# A minibinder against transcription elongation factor GreA

The target was transcription elongation factor GreA from a Chloroflexota bacterium.

Target sequence: MADENNPEAVLVTEEDFETMKKNLIELNARVPELSQELHRTRADGDFSENAPLHAAREEMSKLQSSIRDLEAQINNAVIQSNRNDGRSGLGSVITIRDANGNEREITLVSHVEANPPTHISIESPMGEALFNRASGELAKFDAPKGEIALQILNIKN

Starting binder sequence: MTKAEKLLKELENDDDIEVQAHYAYLISKFRKRGRVEKELKRFLKSLSEAIEENNLTFEELKKVFIKWVREQ

Folding the sequences together gives this model.
């Protein structure tokens, strides 16, 4: 399977993939502007006391790193559609019940969209445990307190 | 045990699934970095200092913990 044979695969929805490409275009558009600022601040002289030059160089370094990271994510992206077999997957909204009887609703999302407690990354231990499950199944993951078991009550795809 | 040590032990054993899930996620991220023990000790030391410097309650600690895990 591609996922089992490619541990670097980034599982995303088609919508996520388009957003990633849009974001890359926006980051690349910032390169000429920041390059111009670096050129301008260098022309002001005095490299040892030039705080604007140091700030611009740091910003360029962060920008280039962000571009490389996003390019790698795009190159390793595997687009997954919504499931129609009743099992949880990317984009599924899952109702769970913990050992204390507390119920909550979470959405399985890509790493890019993760926003706990409601939007749980499929790459997190909790997200991995909840991925590819059916209603009525018990999902388990390890935590410092011990193994946590979550009863899956409902899945909306 | 100091206040910080007591609260951090309580945090580790908290029944709130949100806390436990974030703790598991933190450990998973540090394990991928290859230095889980060193990174976790450093993270917990920073939390300990925050507890003492700000005299945090347990509920405040939970909020700080979740916020800082998101920042990792």
């Amino acid at each position: 399977m591609a996922d089992e044979n490619n541990p670097e695969a980034v599982l995303v929805t088609e919508e996520d993939f388009e957003t990633m490409k849009k974001n890359l275009i926006e980051l690349n558009a910032r390169v000429p502007e920041l390059s111009q600022e670096l050129h301008r601040t260098r022309a002001d002289g005095d490299f040892s006391e030039n705080a604007p030059l140091h700030a611009a160089r740091e910003e360029m370094s962060k920008l280039q790193s962000s571009i490389r990271d996003l390019e790698a994510q795009i190159n390793n992206a595997v687009i997954q559609s919504n499931r129609n077999d009743g099992r949880s997957g990317l984009g599924s909204v899952i109702t769970i019940r913990d050992a204390n009887g507390n119920e909550r609703e979470i959405t399985l999302v890509s790493h890019v969209e993760a926003n706990p407690p409601t939007h749980i990354s499929i790459e997190s231990p909790m997200g991995e445990a909840l991925f590819n499950r059916a209603s009525g199944e018990l999902a388990k993951f390890d935590a410092p307190k011990g193994e946590i078991a979550l009863q899956i009550l409902n899945i909306k795809n | 045990m100091t206040k910080a040590e007591k609260l951090l032990k309580e945090l580790e054993n908290d029944d709130d699934i949100e806390v436990q899930a974030h703790y598991a996620y933190l450990i998973s991220k540090f394990r991928k970095r290859g230095r889980v023990e060193k990174e976790l000790k450093r993270f917990l030391k920073s939390l300990s200092e925050a507890i003492e410097e700000n005299n945090l309650t347990f509920e405040e600690l939970k909020k700080v913990f979740i916020k800082w895990v998101r920042e990792q």

All structures and binding changes described here came from computation, not from experiment.

## Helix 1 and the face of helix 2

Step 1 made E12->K in binder helix 1, where the glutamate rested against the target's P144. Predicted binding was reduced, and the model could not place the binder reliably. The charge reversal may have been unwelcome near the target's K145. The starting design remained the template.

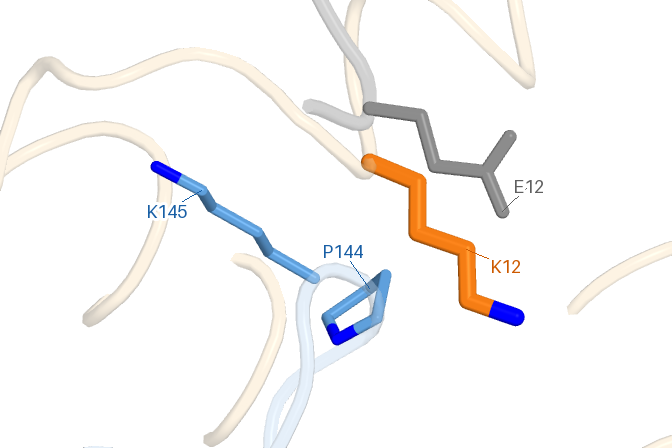
E12->K near target P144 and K145, overlaid on the earlier pose, with the old side chain gray, the new one orange and target residues blue. The close-ups each come from a single predicted structure, whose polar contacts are dashed; the discussion ignores those that don't recur across predictions.

Step 2 combined E12->P + I17->L + A24->G. Besides E12 on target P144, this involved two helix 2 residues: I17, against target R104, I148 and L150, and A24, against target P125, F141 and A143. The calculation strongly disfavored the set and found no dependable pose. Proline and glycine both tend to weaken helices, though no single mutation could be blamed.

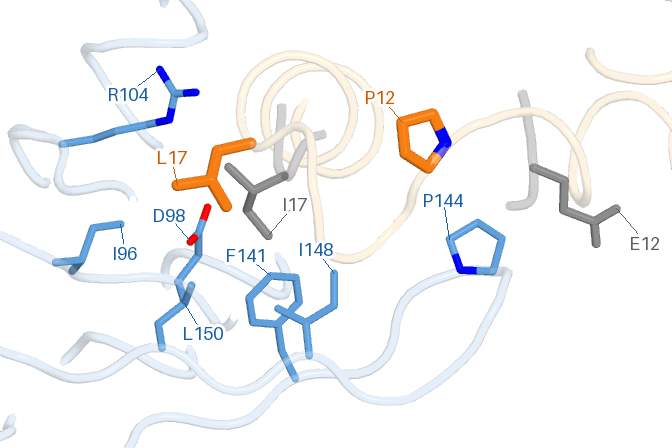
I17->L and E12->P with target R104, P144, I148 and L150.

Step 3 tried A24->E + S28->Y + R70->Y. A24 and S28 shared the target's P125, while R70, in helix 4, grazed target N115 and P116. The variant underperformed in silico. Y70 lay against target A114, P116 and S121, Y28 only brushed target E123, and E18 gained a salt bridge to target R104. However, E24 kept only P125 of alanine's three partners, and Q20 lost target A143. A charged group on this nonpolar patch plausibly cost more than the new contacts returned.

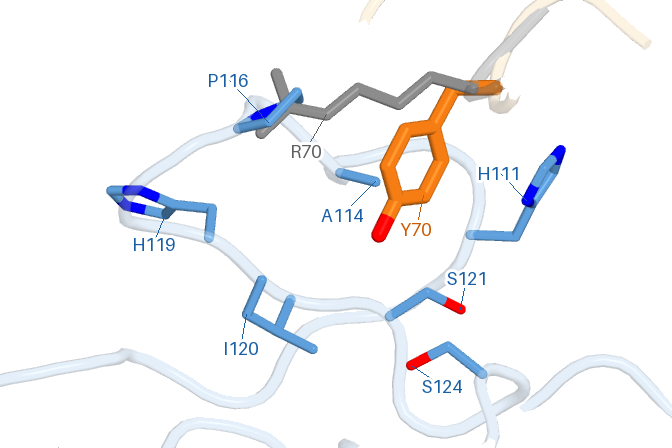
R70->Y near target A114, P116 and S121, with the old binder overlaid on the new pose.

Step 4 introduced I17->W + E18->L + A24->Y, replacing the helix 2 residues that met the target at I148 and L150, at P117, and at F141, respectively. A large predicted loss followed, with no trustworthy placement. Two bulky rings in place of smaller side chains may have crowded the interface.

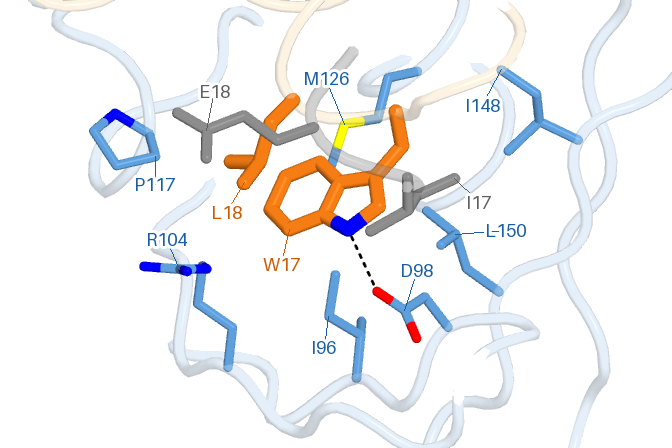
I17->W and E18->L with target R104, P117, I148 and L150.

Step 5 made I17->P alone, at the contact with target R104, I148 and L150. Predicted binding was sharply reduced, and the pose became uncertain. Proline probably lacked the reach to cover these strand residues, and may also have altered the start of helix 2.

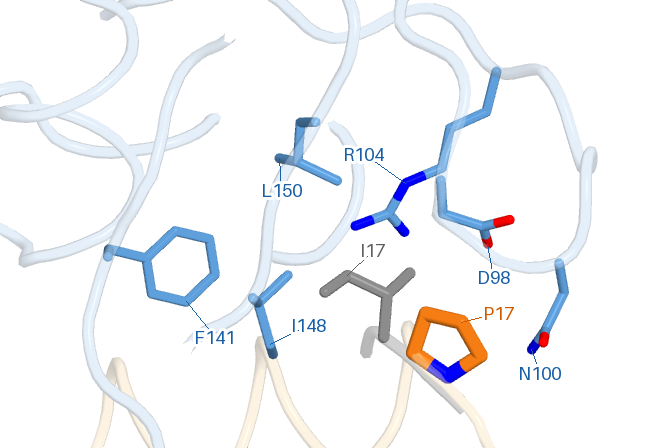
I17->P facing target R104, I148 and L150.

## The loop and the length of helix 2

Step 6 was D15->Y + E18->P + S28->N. Binder loop residue D15 formed a salt bridge with target K145, while E18 and S28 touched target P117 and P125. This combination was heavily disfavored by the calculation, which settled on no clear complex. Removing the bridging charge and putting proline in the helix were both plausible causes.

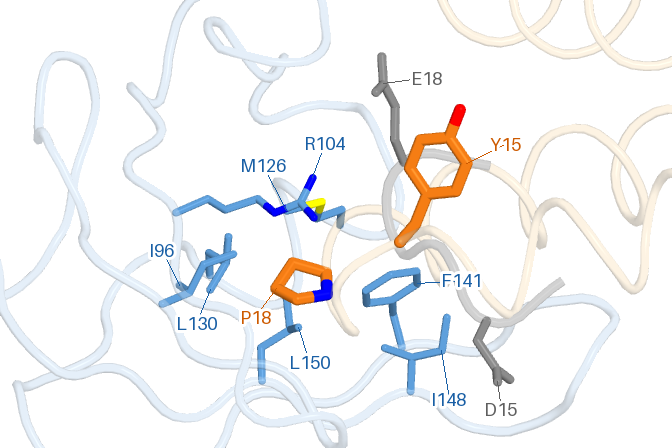
D15->Y and E18->P overlaid on the earlier pose, with target R104, F141 and I148.

Step 7 brought together D16->E + E18->S + Q20->E. D16, in the loop, skimmed target R104, and E18 met target P117. Q20 lay along target A143, K145 and I148 and hydrogen-bonded to the K145 backbone. The result was a large predicted loss without a reliable pose. Glutamate lacks glutamine's amide donor, which may have mattered for that bond.

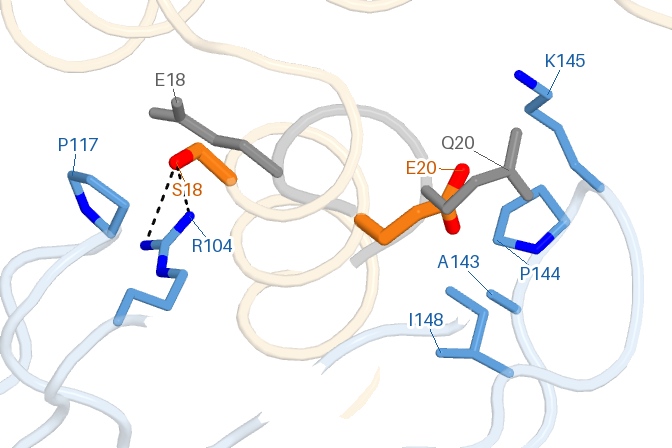
Q20->E and E18->S with target R104, P117, K145 and I148.

Step 8 tested Y23->V, where the helix 2 tyrosine leaned on target P144. It underperformed badly in silico, leaving the binder's position unresolved. Aromatic rings stack well on proline, and valine, shorter and less suited to helices, likely could not stand in.

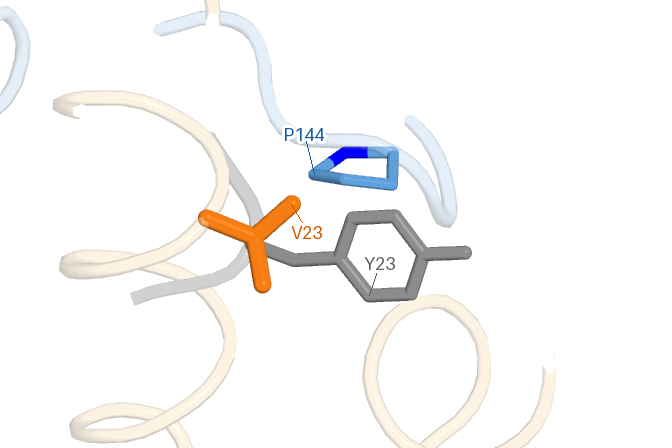
Y23->V beside target P144.

In step 9, S28->E replaced the serine against target P125. Predicted binding fell steeply, and no convincing complex emerged. Since the larger tyrosine had still allowed a pose in step 3, size alone seemed an incomplete explanation. Repulsion from the target's nearby E123 was one possibility.

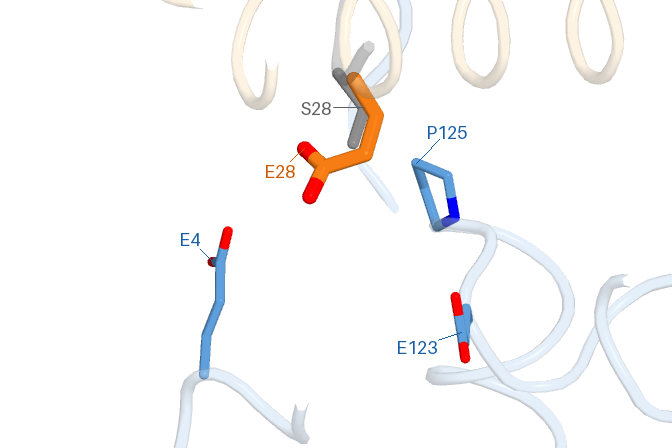
S28->E near target E4, E123 and P125.

Step 10 applied Q20->W + Y23->V + R70->V, at the hydrogen bond to target K145, the contact with target P144 and the light touch on target N115 and P116. The calculation strongly disfavored it and gave no firm placement. Y23->V had done as much alone, so little could be learned about the other two mutations.

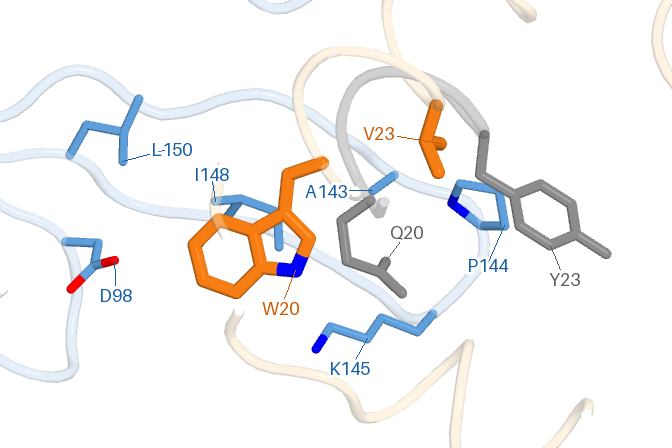
Q20->W and Y23->V with target A143, P144, K145 and I148.

## The rim and its helix 2 neighbors

Step 11 made N13->H in helix 1, where asparagine only just reached target K145. Predicted binding was essentially unchanged. Histidine made the same faint contact, suggesting that this position contributed little. The template was kept.

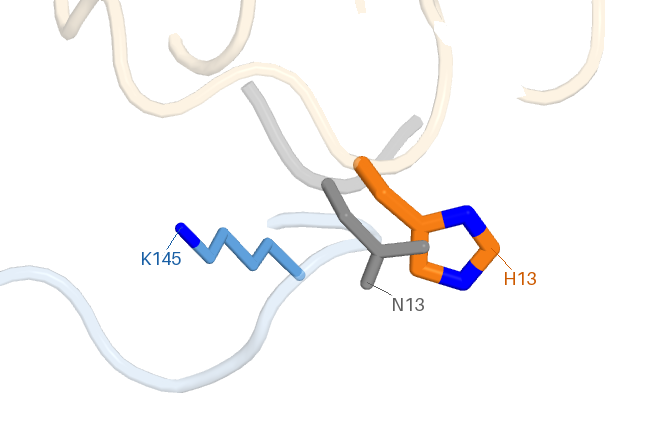
N13->H next to target K145.

Step 12 joined D16->E + Q20->D + R70->F. D16 and R70 had marginal contacts with target R104 and with N115 and P116, whereas Q20 held the target's K145 backbone. The predicted loss was large and the pose indeterminate. As in step 7, an acid had replaced the Q20 amide, but D16->E was present both times, so the cause stayed open.

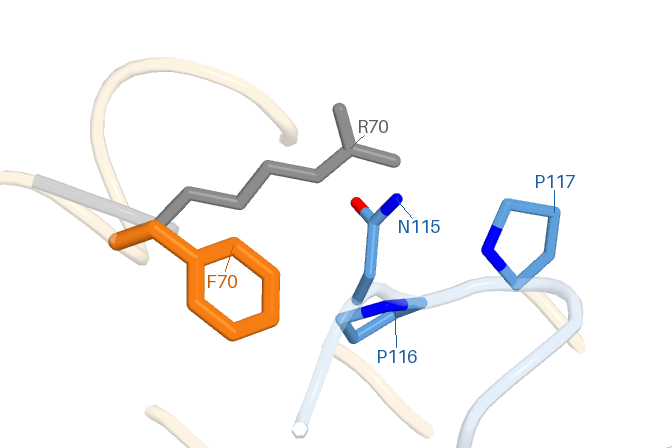
R70->F overlaid on the earlier pose, near target N115, P116 and P117.

Step 13 examined E18->F + A24->Y + L40->V. E18 touched target P117, A24 sat against target P125, F141 and A143, and L40, in helix 3, had no consistent target contact. The variant fell far below the template in silico and could not be placed with confidence. Tyrosine at 24, shared with step 4, may have been too large for the space.

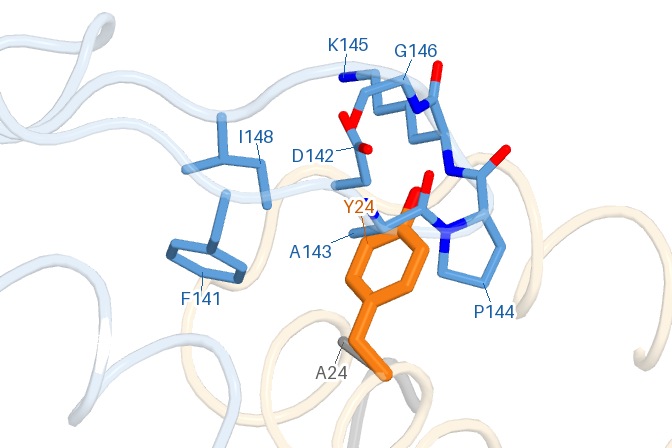
A24->Y overlaid on the earlier pose, among target F141, A143 and I148.

Step 14 carried N13->Q + I17->H + Y25->Q. N13 brushed target K145, I17 covered target I148 and L150, and Y25, in helix 2, lay on target S124 and P125. Predicted binding was greatly reduced, with no well-defined complex. More polar side chains at two packing positions may have been responsible.

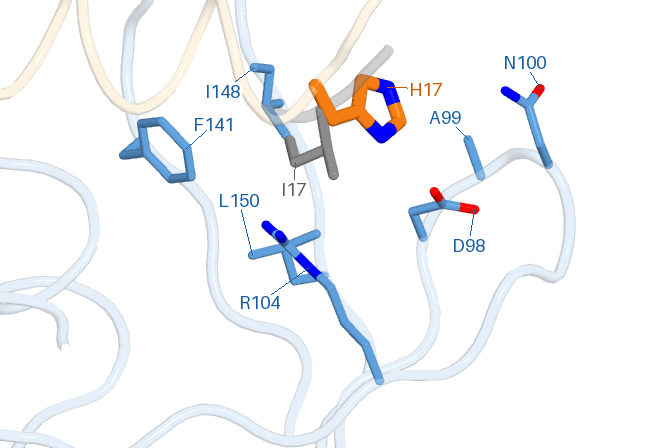
I17->H with target D98, R104, I148 and L150.

Step 15 used I17->L + Q20->E + Y25->K, at the helix 2 contacts with target L150, K145 and P125, respectively. It was strongly disfavored by the calculation, and its pose was unreliable. Leucine preserved nonpolar character, but the other mutations put charges at packed sites, and their effects could not be separated.

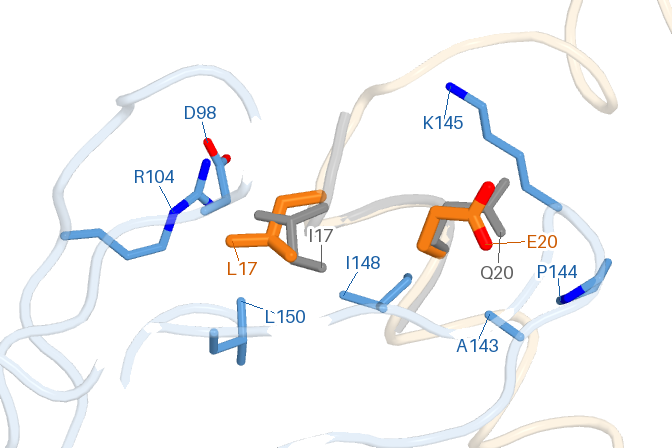
I17->L and Q20->E overlaid on the earlier pose, with target R104, K145, I148 and L150.

## Helix 2 near target P117 and S124

Step 16 comprised E18->L + V36->I + K67->E. E18 rested on target P117, while V36 in helix 3 and K67 in helix 4 had no consistent target contact. This gave a large predicted gain, and the variant became the template. L18 now lay against target R104, and I36 and E67 still made no steady contact. Y25 gained packing and a hydrogen bond with target S121, and R70 bonded to the target's N115 backbone.

Leucine may have suited the nonpolar stem of the arginine, although the other two mutations could have contributed through the binder's fold. E18->L had also appeared in step 4, where its bulky companions may have masked any benefit.

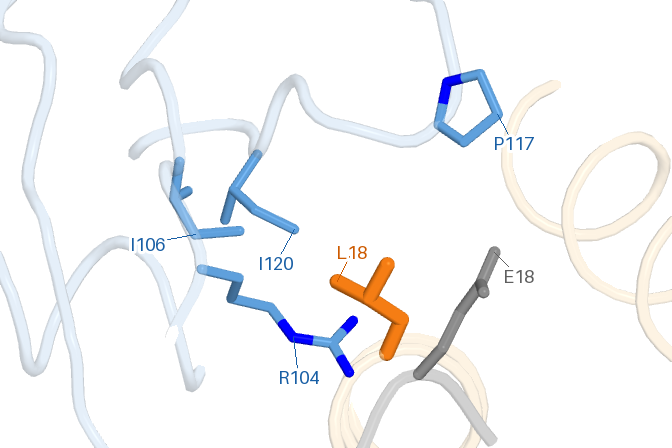
E18->L with target R104, I106, P117 and I120.

Step 17 made Y25->H on the new template, where tyrosine hydrogen-bonded to target S121 and lay against S121, S124 and P125. It outperformed the template in silico and was carried forward. H25 kept S124 and P125 but gave up S121, and R70 lost a hydrogen bond to the target's P117 backbone. Meanwhile, L18 reached target T118, and H22 and I66 both met P117. The smaller ring perhaps let the binder settle closer to that loop while still covering P125.

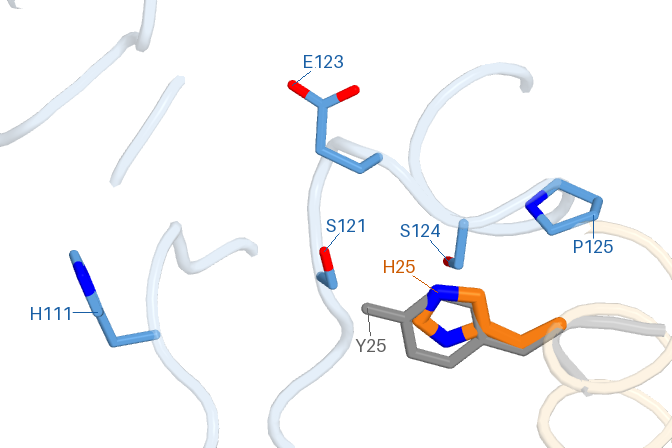
Y25->H beside target S121, S124 and P125.

## The resulting interface

The best design carried E18->L + Y25->H + V36->I + K67->E. Its predicted binding was much improved over the start, and its interface was modelled with confidence.

Final binder sequence: MTKAEKLLKELENDDDILVQAHYAHLISKFRKRGRIEKELKRFLKSLSEAIEENNLTFEELKKVFIEWVREQ

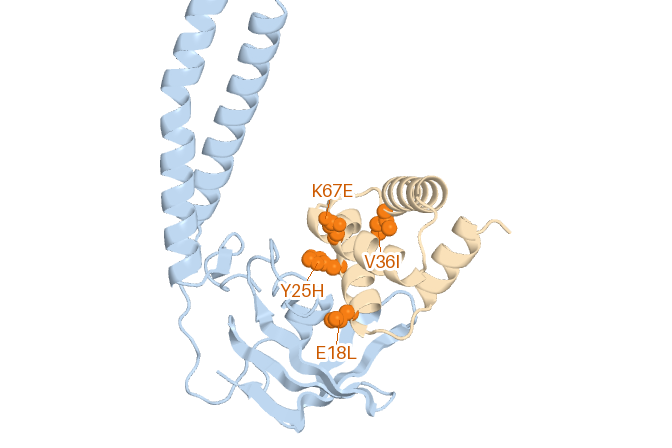
The final complex, with the target pale blue, the binder pale orange and the side chains that differ from the start as orange spheres.

The predictions favored a helix 2 with a largely nonpolar face. Binder I17 covered target I96, D98, R104 and L150, and L18 spanned R104, P117 and T118. Two alanines filled the center, A21 against target M126 and F141, and A24 against P125, F141 and A143. Rings suited the target's prolines, with Y23 on P144, H22 on P117 and the compact H25 on P125, next to the small, neutral S28.

Around this face, the favored design kept polar anchors. Binder D15 and D16 paired with target K145 and R104, the Q20 amide bonded to the K145 backbone, and R70 bonded to backbone groups of target V112, N115, P116 and H119.

Taken singly, the mutations to avoid in the calculations were lysine at binder position 12, proline at 17, valine at 23 and glutamate at 28. Evidence from combinations, which was less certain, also argued against replacing I17 or Q20 and against bulk, charge or glycine at 24.